Nanobody mutations against a cytoplasmic protein from Pezizomycotina

The target was a cytoplasmic protein from Pezizomycotina, or possibly one domain of it: MSEQESSPNYGRPLTDATLTIRVIKSFEYRTCKNAVLHHLDLTTLTAGELKEKVREHVKTMSGWKVYKNLELDTLKLYTKAQGTKTSNLIINMEDKDDSFVFRDDAKTLAEYGCEHETEISFFNWEAYAAFKANPVEKW

The starting nanobody, numbered sequentially along its chain like the target, was: QVQLQESGGGLVQAGGSLRLSCKASGITVSDYNVTWYRQAPGKERELVALITFFGTTNTVDSVKGRFTISRDNVQNTVYLEMNNLKPEDTAVYYCNAFGIGSGSDYWGQGTQVTVSS

Folding the sequences together gives this model.
Amino acid sequence: MSEQESSPNYGRPLTDATLTIRVIKSFEYRTCKNAVLHHLDLTTLTAGELKEKVREHVKTMSGWKVYKNLELDTLKLYTKAQGTKTSNLIINMEDKDDSFVFRDDAKTLAEYGCEHETEISFFNWEAYAAFKANPVEKW
Amino acid sequence: QVQLQESGGGLVQAGGSLRLSCKASGITVSDYNVTWYRQAPGKERELVALITFFGTTNTVDSVKGRFTISRDNVQNTVYLEMNNLKPEDTAVYYCNAFGIGSGSDYWGQGTQVTVSS
């Protein structure tokens, strides 16, 4: 019996969904902050438009001061993929050949398989590539 | 050469059923997100149902409970089972295969579904 099934946001349609965007400041120090975006139409919102929405959120909302100068360029699926129960990791590393990275900014979030309450990481590609090549874990 | 071939469309009475097939060649269909779209005359193309390369499915609310997407990896084919069809489901249905990581994007030619009242 799952108590999460009583959430008022559970089961929302693709045309009126909530996404959680995990904006990553540092892979080494595992610092990130969530931007929760509501009332999104995933069947029309593109990956490129999502990037702009989050950049604007970071620039305008309180609590984002240390994130405002990051060069955020890459979206990657964090949840809703098989084996994505890796909440202890700063980023989902269960994909092969970066298959969870959203490479086409013109595709809609629904086309990437996103749905209500999908979590997506947003970060700098070069920092991510460096992390992949030499992952460092600190407690 | 990559090809997607849709089949299974046709004329059906309201309340009826059809099963559409999207057979792929030149790619392994399970490496892709495969989406069925439809386009009615004078309307924009719309997403109907999707199966991700990792097997998760999603359908838009207007067809949820009536349409089911599935994949047969042996036949390299993705299906759209359409039940309790309504006149508003009349459209050309297109199959799309999209490689998230690669950005590859393949389309079939479409198959006509016509639902008479």

Nothing was measured in the lab: all structures were predicted, and each effect was judged from a computed score for the interface.

The first design, Phe54Tyr in the nanobody's CDR2, was expected to make little difference, so the starting sequence stayed. Phe54 had packed against the target's Leu77, Lys80 and Phe100, and tyrosine kept the first two contacts. An aromatic ring seemed to suit this spot, while the added hydroxyl offered no evident benefit.

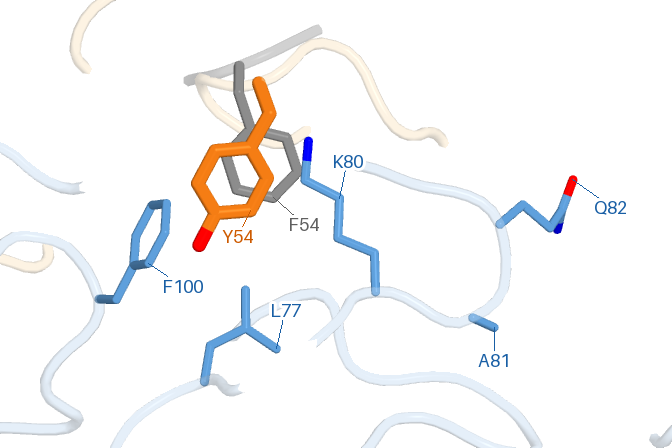
Phe54Tyr near the target's Leu77, Lys80 and Phe100, with the old side chain gray, the new one orange and target residues blue. Only one of the repeated predictions is pictured each time, with dashes for its possible hydrogen bonds; the text counts only contacts that most of the models share.

The same mutation next door, Phe53Tyr, was expected to hurt badly. Phe53 had rested against the target's Phe100, but the variant could not be placed reliably on the target. Perhaps this contact between rings left no room for a hydroxyl, or no partner for it.

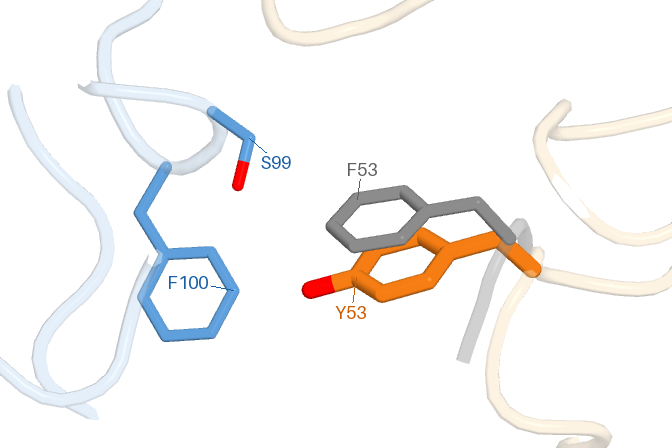
Phe53Tyr beside the target's Ser99 and Phe100.

In CDR3, Ile100Arg was inferior by the score. The isoleucine had lain against the target's Phe102 and Tyr112, and with arginine the binding mode became uncertain. A charged group was probably a poor match for this greasy, aromatic surface.

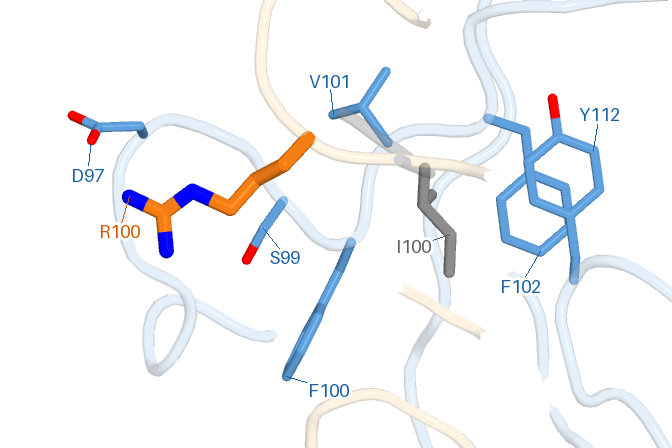
Ile100Arg laid onto the earlier design's pose, near the target's Phe100, Phe102 and Tyr112.

Phe98Leu, also in CDR3, was expected to give a much weaker binder. Phe98 had packed against the target's Asp104, Lys107 and Tyr112, whereas the leucine design had no dependable pose. Since leucine is also hydrophobic, the size and flat face of the ring may have been what mattered.

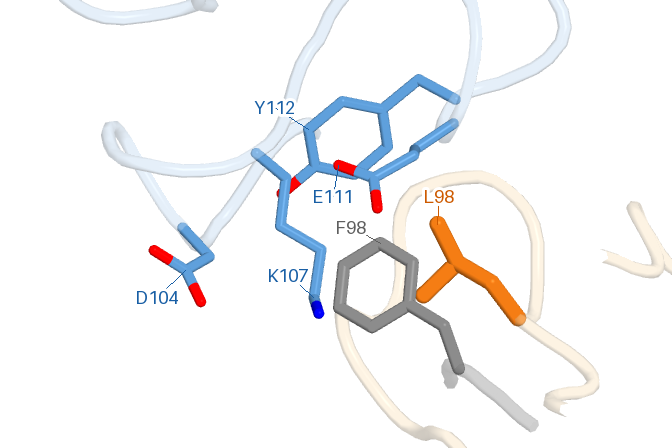
Phe98Leu among the target's Asp104, Lys107, Glu111 and Tyr112.

Phe53His was expected to hurt. The model could not settle on a complex, so it was unclear what replaced the contact with the target's Phe100. Histidine and tyrosine both bring polar atoms to the ring, which suggested that this position preferred a purely nonpolar one.

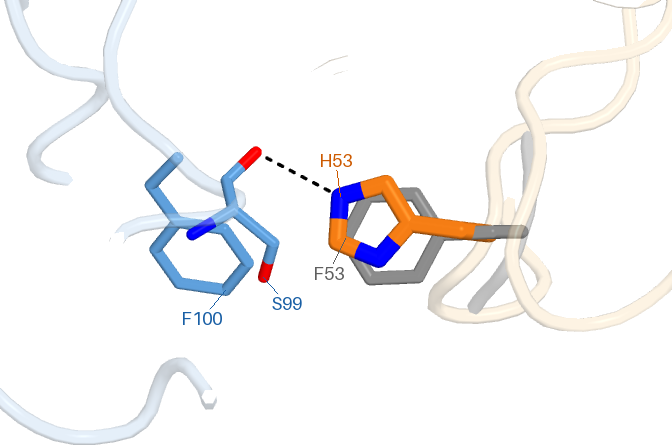
Phe53His next to the target's Ser99 and Phe100.

The CDR1 mutation Asn33His was far inferior by the score. Asn33 had hydrogen-bonded to the backbone of the target's Glu111, in a helix, and the histidine design yielded no trustworthy arrangement. Histidine can form hydrogen bonds too, but its bulkier ring may not have met the backbone at the right distance and angle.

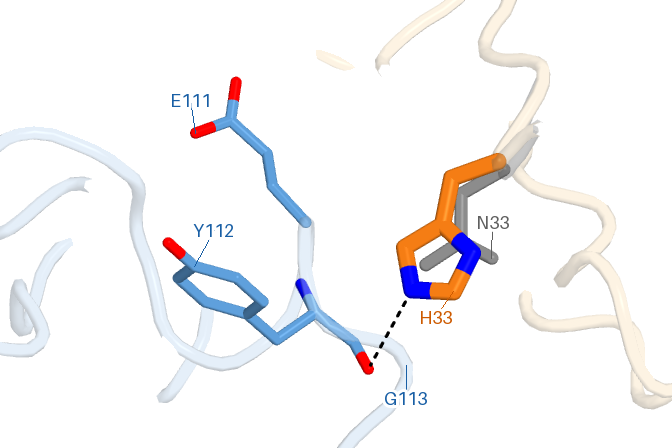
Asn33His by the target's Glu111, Tyr112 and Gly113.

With Phe54Pro, the nanobody was expected to be a weaker binder. The ring that had covered the target's Leu77, Lys80 and Phe100 was gone, and the predicted placement was unreliable. Proline offers much less surface and restricts the backbone, and either could have upset CDR2.

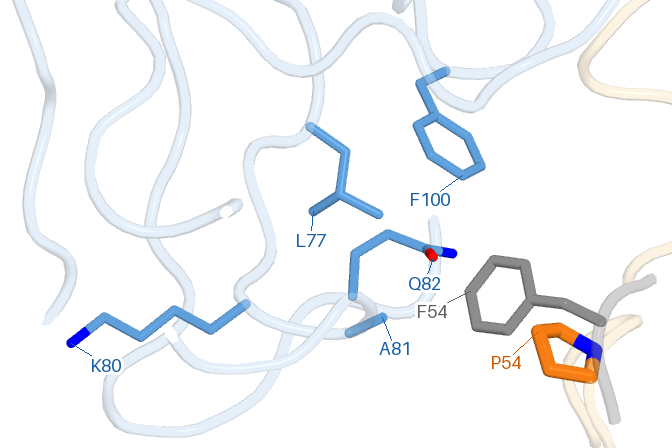
Phe54Pro with the target's Leu77, Lys80 and Phe100.

Asn33Arg was expected to hurt severely, and it gave no convincing complex. Arginine might seem a natural partner for the target's Glu111, but asparagine had bonded to that residue's backbone rather than its acidic group. As with histidine, the likely problem was a large side chain where a compact one fitted.

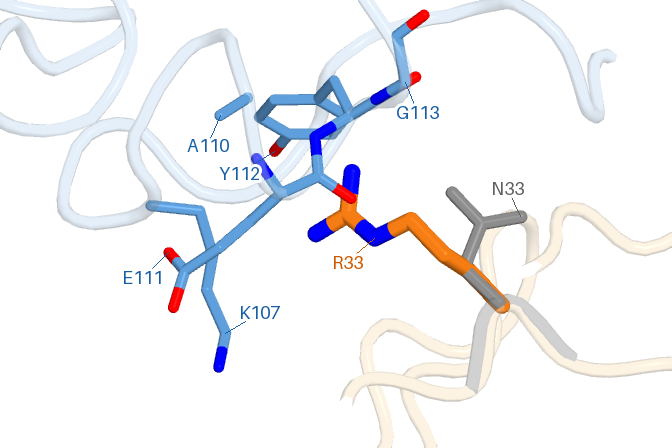
Asn33Arg superimposed on the earlier design's pose, near the target's Lys107, Glu111 and Tyr112.

Phe54Trp was superior by the score and became the best design so far. Tryptophan touched the same target residues as phenylalanine: Leu77, Lys80 and Phe100. Its broader ring presumably covered them more fully, including the hydrocarbon stretch of the lysine, an advantage that neither tyrosine nor proline could offer.

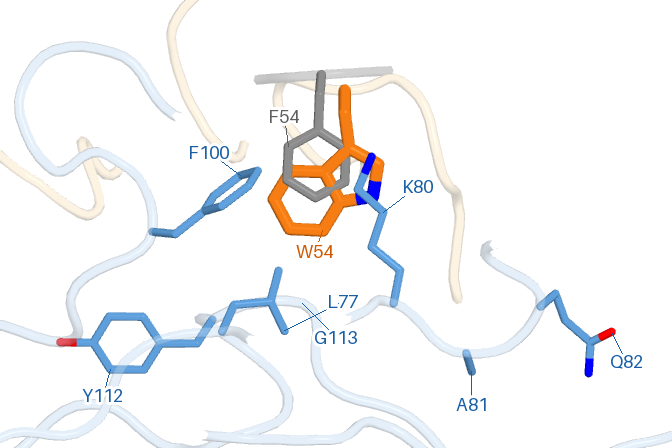
Phe54Trp amid the target's Leu77, Lys80, Phe100 and Tyr112.

On that background, Gly101Ser in CDR3 was about level by the score and was not kept. Serine preserved the glycine's backbone hydrogen bond to the target's Arg103 and added packing against the target's Ser99. A small side chain apparently fitted without contributing much.

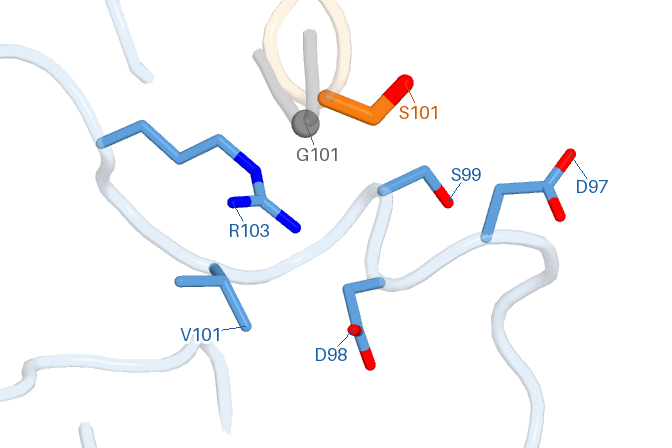
Gly101Ser alongside the target's Ser99, Val101 and Arg103.

Gly101Gln was expected to hurt. Glutamine retained the backbone bond to the target's Arg103, packed against its Asp97 and Ser99, and hydrogen-bonded to the backbone of that Asp97. These extra contacts did not explain the decline, though fitting a long polar side chain against the target's loop may have carried a cost.

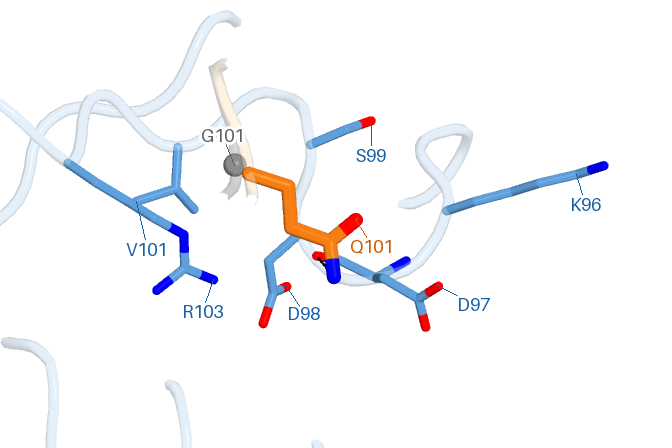
Gly101Gln near the target's Asp97, Ser99 and Arg103.

Ser102Arg, one step along CDR3, was expected to help and was carried forward with Trp54. Both serine and arginine only grazed the target's Arg103, so direct contact did not account for the gain. Elsewhere, the nanobody's Asn33 picked up a hydrogen bond to the backbone of the target's Tyr112, hinting at an indirect change in fit.

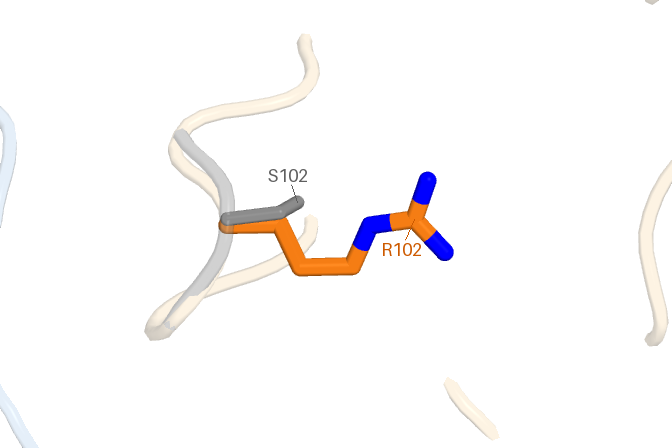
Ser102Arg, with no target residue close enough to be drawn.

Adding Asn58Leu in CDR2 was expected to make a stronger binder, and this became the best design so far. Asn58 had hydrogen-bonded to the target's Glu115 at the start, but by this stage it only packed against the target's Leu14. Leucine kept that contact and also reached the target's Gly113 and Glu115. A nonpolar side chain probably filled the space better than an amide without a partner.

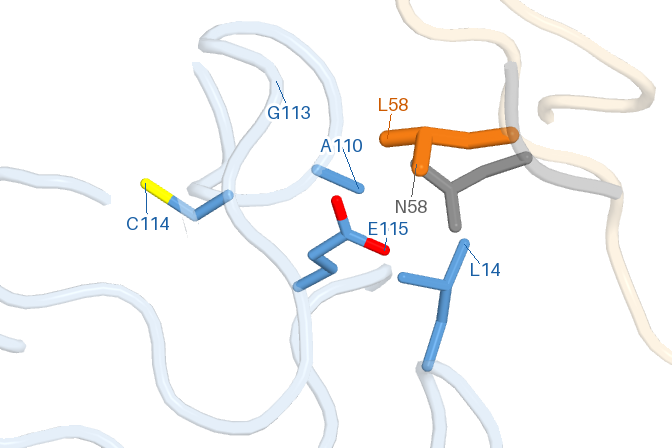
Asn58Leu among the target's Leu14, Gly113 and Glu115.

The reversion Trp54Phe was inferior by the score, so tryptophan stayed. Of the target's Leu77, Lys80 and Phe100, the smaller ring now touched only Leu77. The nanobody's Tyr37 also lost its packing against the target's Glu111, as did its Leu58 against the target's Leu14. The larger ring therefore seemed to help seat the wider interface.

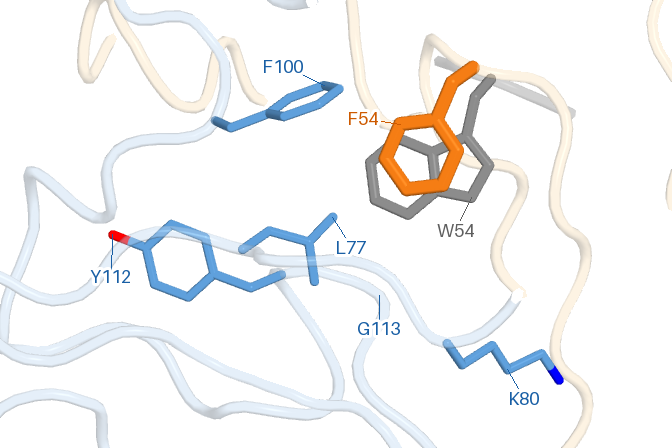
Trp54Phe near the target's Leu77, Lys80 and Phe100.

Asp105Lys in CDR3 was expected to produce a far weaker binder. The aspartate had formed a salt bridge with the target's Lys107, and after the charge reversal the model found no reliable pose. Replacing an attraction with two facing positive charges was the likely cause, and the target's nearby Asp104 evidently did not compensate.

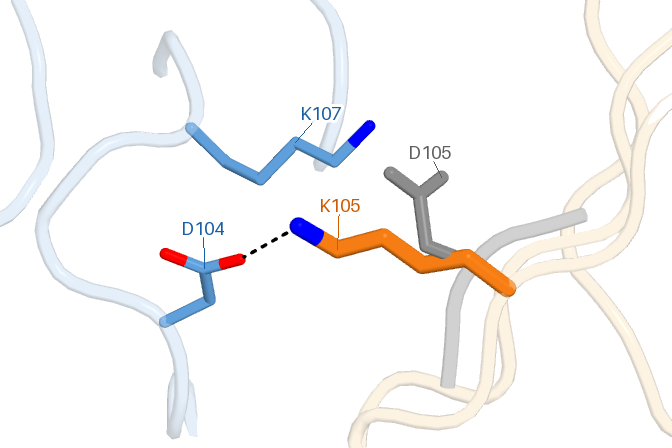
Asp105Lys beside the target's Asp104 and Lys107.

Ile100Met was expected to help, and it joined the best design so far. Isoleucine had by then been touching only the target's Tyr112, whereas methionine reached its Phe100, Phe102 and Tyr112. The nanobody's Gly101 gained backbone-to-backbone hydrogen bonds with the target's Ser99 and Val101, and the nanobody's Arg102 came to rest against that Ser99. Flexible like arginine but uncharged, methionine probably settled among the rings and let the two loops draw together.

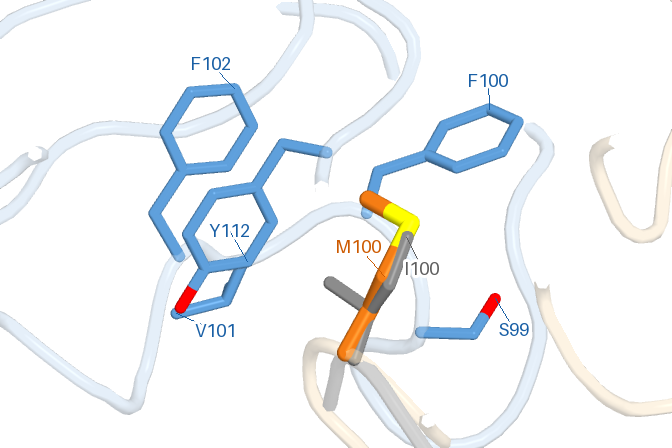
Ile100Met with the target's Phe100, Phe102 and Tyr112.

Gly101Pro was far inferior by the score and was dropped. Proline kept the backbone bond to the target's Arg103 and packed against its Ser99, but the backbone bonds to the target's Ser99 and Val101 vanished. The nanobody's Arg102 lost its packing too, and relief of a like-charge approach between the nanobody's Asp105 and the target's Asp104 did not make up for it. Proline has no backbone NH and little freedom, so it probably could not pair with the target's loop as glycine had.

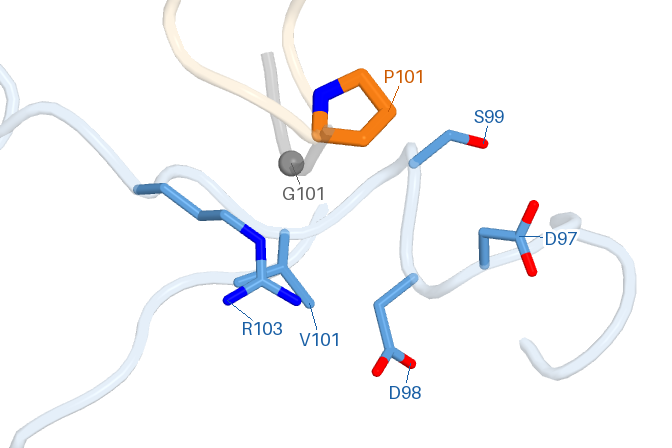
Gly101Pro by the target's Ser99, Val101 and Arg103.

The best design overall carried Phe54Trp/Asn58Leu/Ile100Met/Ser102Arg. Its interface was predicted with confidence, and it was expected to be a much stronger binder than the starting nanobody.

Its sequence was: QVQLQESGGGLVQAGGSLRLSCKASGITVSDYNVTWYRQAPGKERELVALITFWGTTLTVDSVKGRFTISRDNVQNTVYLEMNNLKPEDTAVYYCNAFGMGRGSDYWGQGTQVTVSS

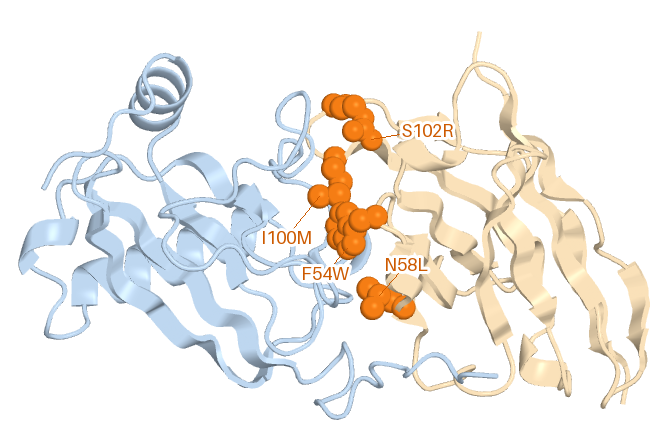
The whole final complex, with the target pale blue, the nanobody pale orange and the side chains that differ from the start as orange spheres.

For this target, the predictions favored nonpolar packing supported by a few well-placed polar contacts. In CDR2, they favored phenylalanine at 53 against the target's Phe100, tryptophan at 54 across its Leu77, Lys80 and Phe100, and leucine at 58 by its Leu14. In CDR3, they favored phenylalanine at 98 against the target's Lys107 and Tyr112, and methionine at 100 among its aromatic rings. Arginine was preferred to serine at the nanobody's position 102, for unclear reasons.

The preferred polar contacts were a compact asparagine at 33 for the backbone of the target's Glu111, glycine at 101 for backbone bonds to the target's loop from Ser99 to Arg103, and aspartate at 105 opposite the target's Lys107. Framework residues Tyr37 and Leu50 also met the target's Glu111, but were never varied. On the nanobody, the predictions argued against bulky residues at 33, polar rings at 53, leucine at 98, positive charge at 100 or 105, glutamine at 101, and proline at 54 or 101.